Scientist: The surface our nanobody covers is made of strands, loops and short helical stretches, and it mixes hydrophobic side chains with charged ones. It belongs to an RlpA-like double-psi beta-barrel domain-containing protein from Endocarpon pusillum.

The target sequence is: MKSTLIFSLVTLLSTTSLAQKFTGGRATFYSPSVGLGSCGETHADSDLVVAGPSSMMPGACGKTVMITNTGTGNGAGNTISAEVVDTCAGCGESDLDLSIGAFDQLTNGDLAAGVATIDSYGSINERISGSTVKS

The starting nanobody is: EVQLVESGGGLVQPGGSLRLSCAASGRTDGVKYIGWFRQAPGKGRELVASIFPSGDGKYYPDSVEGRFTISRDNAKRMVYLQMNSLRAEDTAVYYCAAFVLEDEGSYKMYWGQGTQVTVSS

This is the structural model for those sequences.
């Protein structure tokens, strides 16, 4: 009885990540190597990182976002994970500005598209980091 | 609204150099970046250099890093691509492109007509 209640409380205390989901957004790309991001780091253009809309910041630094290409172009159906490292002032609430490397993976190298339609979600309390997620 | 005209392509020997020019006209507010793409026969357009309006931000893929240099002259509304140490695999049509956030909030890529670069003995 006591152990069952403890497991029930642990189950209730086991945080399921409260993922924020955004649908019908737009992914663009930028160069994170150009300078210091708003999260205080510089990243290589090949790193899987994103700049999020101002509404996502400030609590999003270092969090993982899962991004799915929901368009009809190259890379349709691709899912990637990326770390939030900067603020995109021009982004709408569902938009993300991807590193060149992340956009390359999302679109199978079609940087000439410039923009892709996406769904995205982030985990606030994810127990498993993006290191174990497909990439 | 943005018009781009490339020039400077031609035939060059391996190891040689070319300088491509891109003249921009029309409305240039909202430009997120200007880039050079290339398209070899039967392939998609590949980004080979980009320049971001905020400062001197520049990007090159590994295939051209250290050989190609993008630069900008704002007074002349020109973007340049200096190509050094050219190889046969650099043979392509080179396009200047501008990626623009339009007034209504949509993105659009504007393309020039392209200029042929041929690297051959």
């Amino acid at each position: 009885m006591k152990s069952t209640l403890i497991f029930s409380l642990v189950t209730l205390l086991s945080t399921t990540s409260l993922a924020q989901k955004f649908t019908g957004g737009r992914a663009t790309f930028y160069s994170p190597s150009v300078g210091l991001g708003s999260c205080g780091e510089t990243h290589a253009d090949s790193d899987l990182v994103v700049a999020g809309p101002s509404s996502m910041m400030p609590g999003a630094c270092g969090k993982t976002v899962m991004i799915t290409n929901t368009g009809t172009g190259n890379g349709a159906g691709n899912t990637i994970s990326a770390e939030v490292v900067d603020t995109c002032a021009g982004c709408g609430e569902s938009d993300l500005d991807l590193s060149i490397g992340a956009f390359d993976q999302l679109t199978n190298g079609d940087l000439a598209a410039g923009v892709a339609t996406i769904d995205s979600y982030g985990s606030i309390n994810e127990r498993i980091s993006g290191s174990t997620v497909k990439s | 609204e943005v018009q781009l005209v490339e020039s400077g392509g031609g035939l060059v020997q391996p190891g040689g150099s070319l300088r491509l020019s891109c003249a921009a006209s029309g409305r240039t507010d909202g430009v997120k970046y200007i880039g050079w793409f290339r398209q070899a026969p039967g392939k998609g357009r590949e980004l080979v250099a980009s320049i971001f309006p905020s400062g001197d931000g520049k990007y090159y893929p590994d295939s051209v890093e250290g050989r190609f240099t993008i630069s900008r002259d704002n007074a002349k509304r020109m973007v340049y691509l200096q190509m050094n140490s050219l190889r046969a695999e650099d043979t392509a049509v080179y396009y200047c492109a501008a990626f623009v956030l339009e007034d209504e909030g949509s993105y659009k890529m504007y393309w020039g007509q392209g200029t042929q670069v041929t690297v051959s003995s």

How does it sit on that surface?

Colleague: The structures are computed, not measured, and so is every verdict on whether a change helps, harms or preserves binding. Numbering runs sequentially along each chain, with no antibody scheme.

The binder's CDR1 meets the target around F29 and D97, CDR2 lies over Y30, S31, D45 and I100, and CDR3 covers R26, T28, G114 and V115. Framework residues F37, L47 and W111 rest against the target's helical L111 and A112. Each step is compared with the baseline, the best design up to that point.

Scientist: The first step is F99N, in CDR3. What happens?

Colleague: It is predicted to bind worse. The binder's F99 lies against the target's T28 and G114, while the asparagine variant has no reliable placement. A small polar amide probably cannot replace the broad nonpolar face of the ring. The starting design remains the baseline.

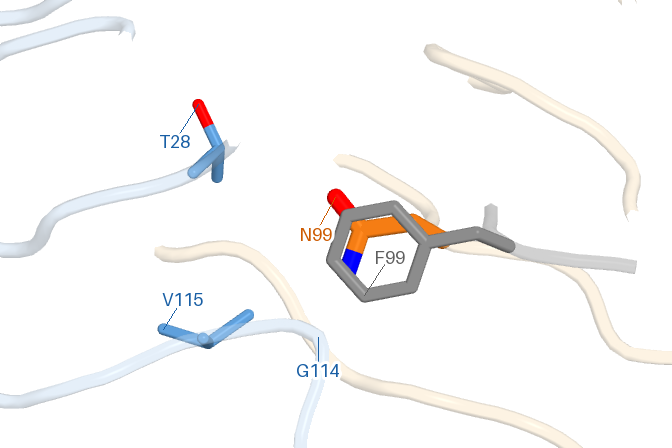
F99N is shown near T28, G114 and V115, with the old side chain gray, the new one orange and the target's residues blue. Here and below, any dashes link polar atoms that lie close in one sampled model; only those that persist from model to model count as bonds in the text.

Scientist: What about G57Y, in CDR2?

Colleague: Predicted affinity is far lower, so the change is dropped. The binder's G57 only grazes V34 in a target loop, and with tyrosine the binding arrangement becomes uncertain. I infer that the gap is too narrow for a large ring.

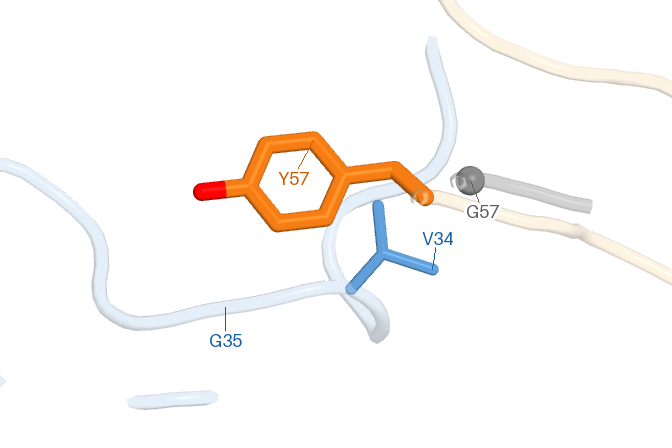
G57Y is shown beside the target's V34 and G35.

Scientist: And G57L, at the same position?

Colleague: This too is predicted to bind much worse, and glycine stays. Leucine is chemically a reasonable partner for the target's V34, but the light touch of glycine gives way to a complex that cannot be modelled with confidence. Bulk seems the likelier problem than aromatic character.

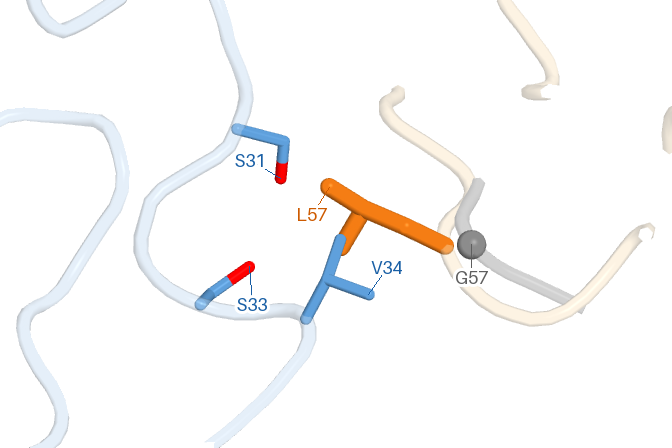
G57L is laid onto the earlier design's pose, near the target's S31, S33 and V34.

Scientist: How does S106W fare in CDR3?

Colleague: Its predicted affinity falls a long way. The binder's S106 just brushes the target's R26. Tryptophan can stack against arginine in principle, but no dependable pose supports that here. The large ring may crowd the interface or reshape the loop, so serine stays.

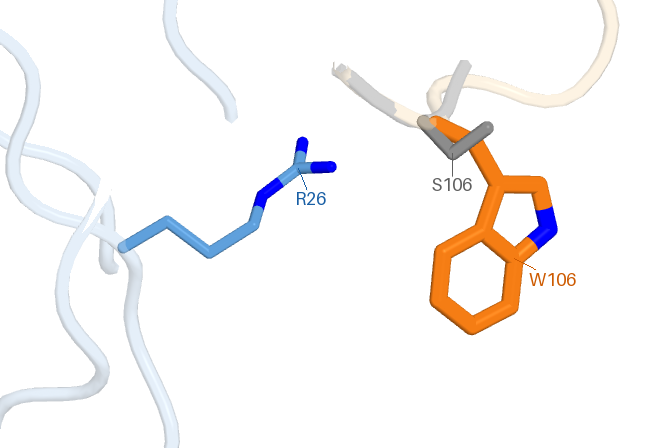
S106W is shown with the target's R26.

Scientist: Next door is G105L. What does that do?

Colleague: The variant is predicted to bind far worse and is set aside. The binder's G105 hydrogen-bonds to the target's R26 through its backbone, and with leucine the docking is unresolved. Glycine allows close approaches and backbone angles that other residues resist, and this bond may depend on that freedom.

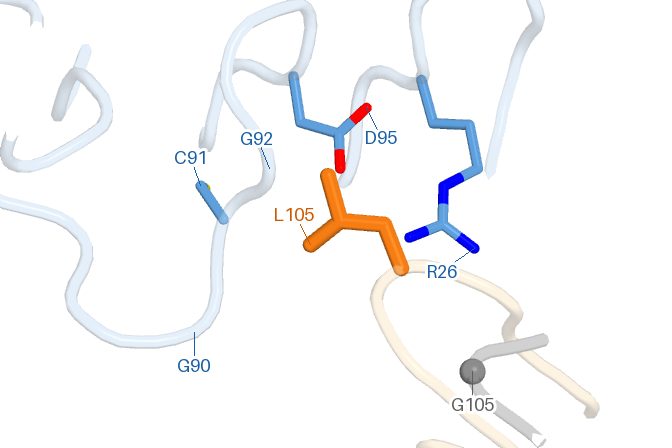
G105L is laid onto the earlier design's pose, with the target's R26, G90, C91, G92 and D95.

Scientist: What comes of Y33I, in CDR1?

Colleague: A much lower predicted affinity. The binder's Y33 rests on F29, an aromatic residue in a target strand, whereas the isoleucine variant finds no convincing position. Isoleucine is hydrophobic, but it is shorter and branched, and probably cannot reproduce the fit between the rings. We keep tyrosine.

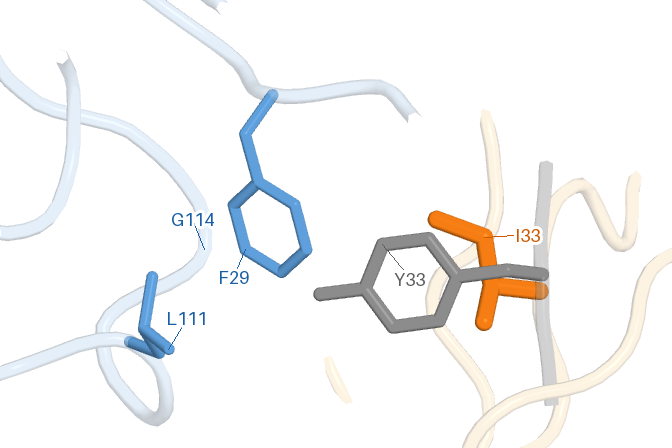
Y33I is laid onto the earlier design's pose, near the target's F29, L111 and G114.

Scientist: Back in CDR2, what about G55R?

Colleague: That is predicted to bind far better. The binder's G55 has no consistent contact with the target, while arginine lies along the target's V34 and forms a salt bridge with its D86. Arginine seems well suited because its hydrocarbon stem can cover the valine while its positive tip reaches the acid. G55R joins the baseline.

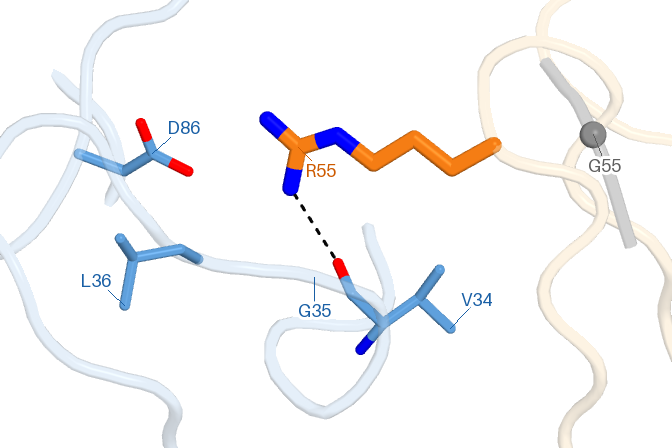
G55R is shown with the target's V34, G35, L36 and D86.

Scientist: With that arginine in place, how does G57F do?

Colleague: Predicted affinity is far below the new baseline. Glycine still skims the target's V34, and phenylalanine leaves the complex without a trustworthy pose. This ring lacks tyrosine's hydroxyl and fares similarly, which again suggests too little room. The baseline keeps G55R alone.

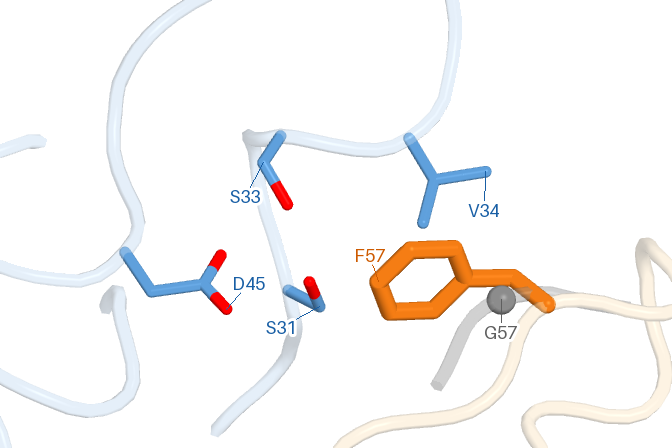
G57F is shown near the target's S31, S33, V34 and D45.

Scientist: And G57A?

Colleague: Alanine is predicted to bind better. Its methyl group turns glycine's marginal touch into real packing against the target's V34. The binder's R55 also gains a hydrogen bond to the backbone of the target's L36, although the binder's Y107 loses contact with the target's V115.

The likely explanation is a small pocket of space that fits a methyl but not leucine or a ring. Alanine may also steady the loop that carries the arginine. The baseline is now G55R/G57A.

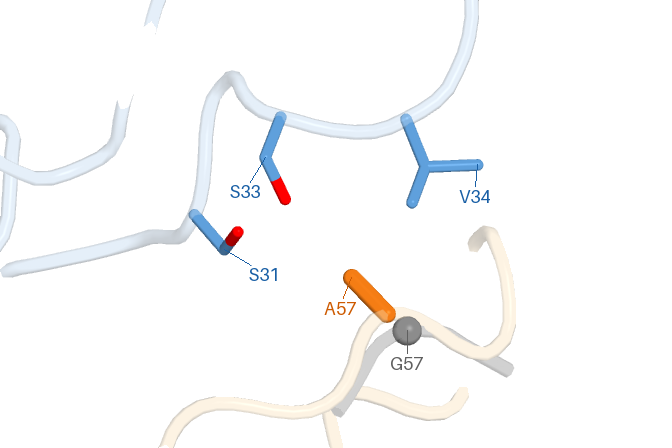
G57A is shown beside the target's S31, S33 and V34.

Scientist: What happens with K32I, in CDR1?

Colleague: Predicted affinity drops sharply. The binder's K32 forms a salt bridge with the target's D97 and a hydrogen bond to the backbone of its F29. Isoleucine can make neither with its side chain, and the variant cannot be placed reliably. Removing the amine probably leaves those polar groups poorly partnered, so lysine stays.

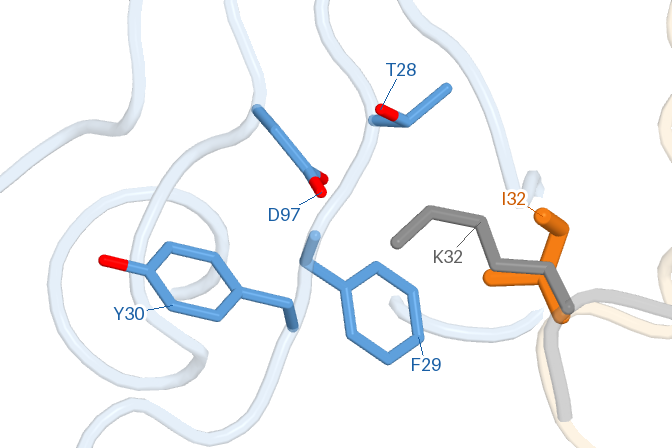
K32I is shown with the target's T28, F29, Y30 and D97.

Scientist: How about F99L, in CDR3?

Colleague: It is predicted to bind worse, and we keep phenylalanine. Leucine touches the same target residues, T28 and G114. The binder's Y107 even regains the target's V115, and its M109 picks up the target's G114, so the contacts alone do not explain the decline. Since asparagine also falls short here, the flat ring may simply fit this patch best.

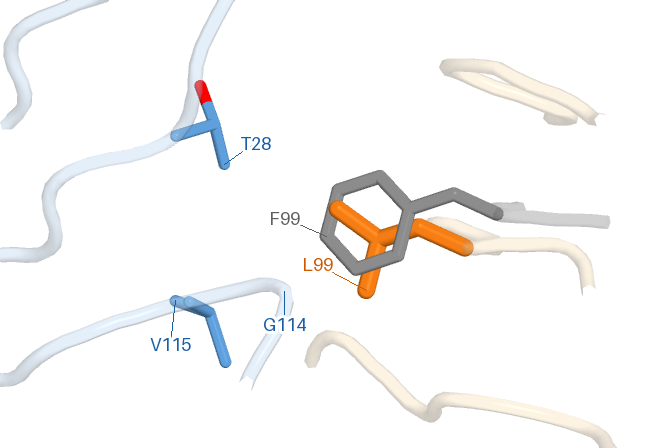
F99L is shown near the target's T28, G114 and V115.

Scientist: What does F52P do to CDR2?

Colleague: It gives a far lower predicted affinity and is not kept. In the current baseline, the binder's F52 nestles among the target's F29, Y30, S31 and I100. With proline, no clear binding arrangement emerges. Proline removes the aromatic surface and constrains the backbone, and either could matter.

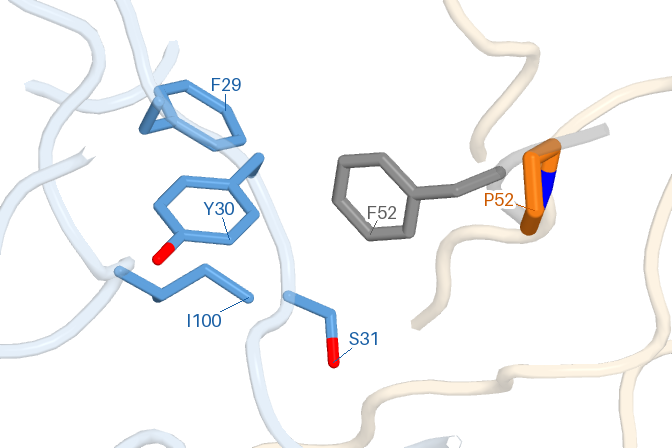
F52P is laid onto the earlier design's pose, with the target's F29, Y30, S31 and I100.

Scientist: Returning to CDR1, what about K32M?

Colleague: Methionine is predicted to bind worse than lysine. The salt bridge to the target's D97 and the hydrogen bond to its F29 backbone disappear, leaving a faint touch on its T28. The binder's Y107 recovers the target's V115, but that does not make up the difference.

Methionine is long and unbranched like lysine, which may be why it costs less than isoleucine. Both results suggest that the charged amine matters, and K32 remains.

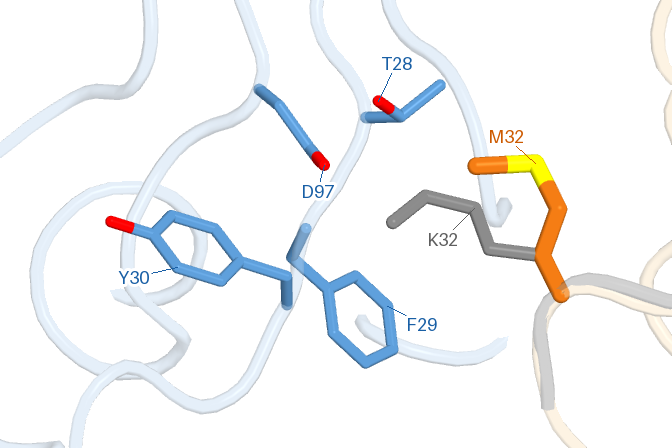
K32M is shown with the target's T28, F29, Y30 and D97.

Scientist: How does Y59V fare in CDR2?

Colleague: Predicted affinity is much lower. The binder's Y59 spans the target's D45 and I100, whereas valine touches only I100. The binder's L47 also loses the target's F29, and its R55 loses the hydrogen bond to the target's L36. The shorter side chain apparently cannot cover the same ground and may let its neighbours shift. Tyrosine stays.

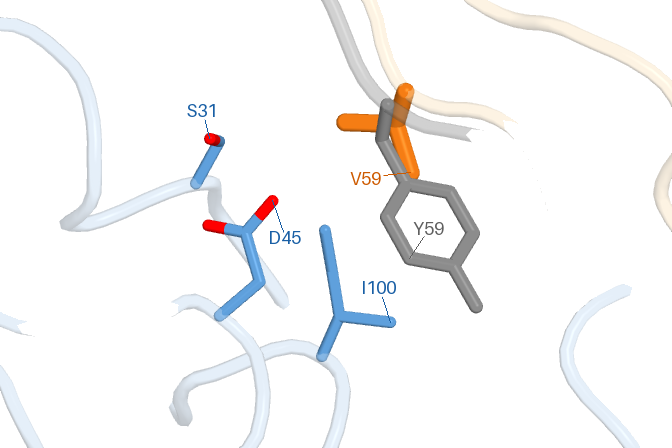
Y59V is shown near the target's S31, D45 and I100.

Scientist: What about F52I?

Colleague: That variant is predicted to bind far worse, so the baseline holds. Phenylalanine's contacts with the target's F29, Y30, S31 and I100 give way to an uncertain pose. Isoleucine keeps the hydrophobic character without proline's backbone constraint, so I infer that the site needs a particular shape as well.

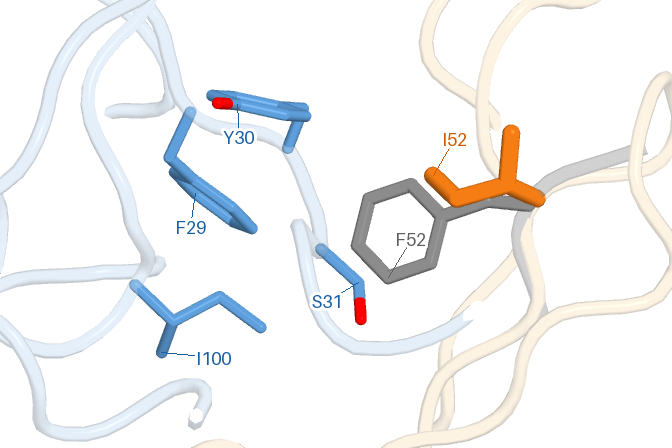
F52I is laid onto the earlier design's pose, near the target's F29, Y30, S31 and I100.

Scientist: And F52W?

Colleague: Here too, predicted affinity is far lower. Tryptophan reaches the same target residues as phenylalanine, namely F29, Y30, S31 and I100, but the binder's R55 loses its hydrogen bond to the target's L36 backbone. The larger ring may nudge CDR2 out of position, although the contacts only partly explain so large a decline. We retain phenylalanine.

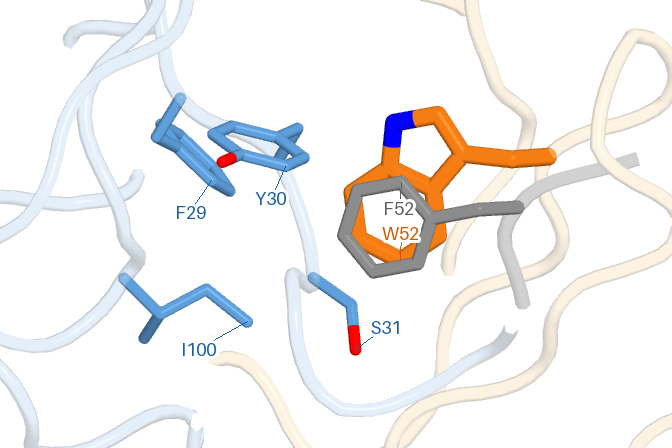
F52W is shown with the target's F29, Y30, S31 and I100.

Scientist: What is the result of Y59T?

Colleague: It is predicted to bind worse, though by less than the valine variant. Threonine keeps the target's I100 but gives up its D45, and the binder's R55 again loses its bond to the target's L36. This time the binder's L47 stays on the target's F29. Threonine's hydroxyl may suit these partly polar surroundings better than valine's methyl, but both side chains lack tyrosine's reach. The baseline is unchanged.

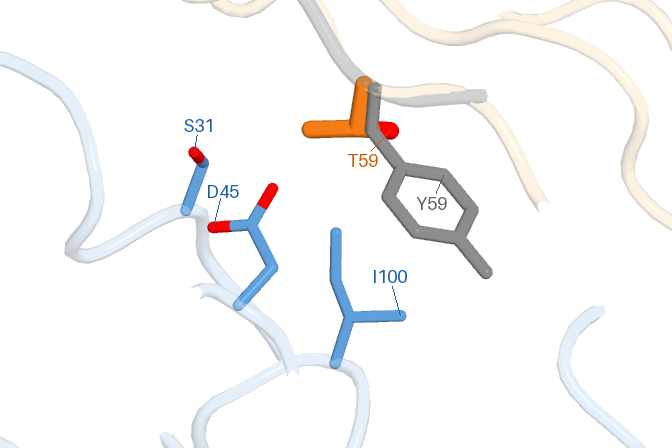
Y59T is shown near the target's S31, D45 and I100.

Scientist: Which design comes out best overall?

Colleague: G55R/G57A does. It is predicted to bind far better than the starting nanobody, and its interface is modelled with confidence.

Its sequence is: EVQLVESGGGLVQPGGSLRLSCAASGRTDGVKYIGWFRQAPGKGRELVASIFPSRDAKYYPDSVEGRFTISRDNAKRMVYLQMNSLRAEDTAVYYCAAFVLEDEGSYKMYWGQGTQVTVSS

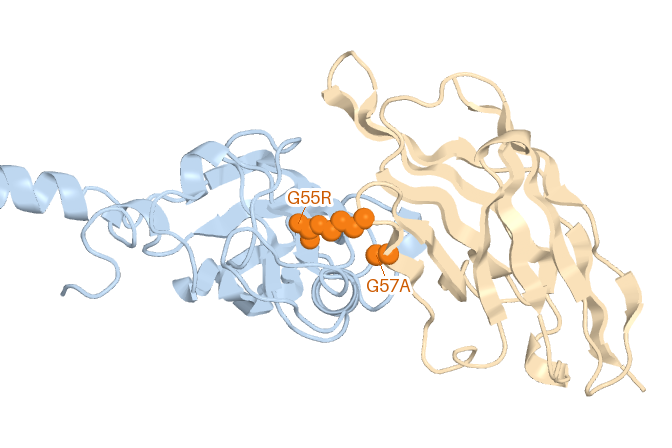
The whole final complex is shown with the target pale blue, the binder pale orange and the side chains of G55R/G57A as orange spheres.

Scientist: So what does this target want from a binder?

Colleague: The predictions favor positive side chains that reach its acids. The binder's K32 pairs with the target's D97 and F29 backbone, and its R55 pairs with the target's D86 and L36 backbone while covering V34. Beside that same valine, binder position 57 does best with alanine's single methyl.

They also favor keeping the binder's rings as they are: Y33 on the target's F29, F52 among F29, Y30, S31 and I100, Y59 across D45 and I100, and F99 over T28 and G114. The binder's G105 and S106 do better left small beside the target's R26. The binder's Y107 covers the target's R26 and T28, and framework residues F37, L47 and W111 cover its L111 and A112, although no step tests those positions.

The predictions argue against bulk at binder positions 57, 105 and 106, against removing the charge at 32, and against replacing the tested rings with smaller side chains or enlarging the one at 52. Both predicted gains come from CDR2 glycines that make little or no contact, each replaced by a side chain whose size and chemistry match the target surface within reach.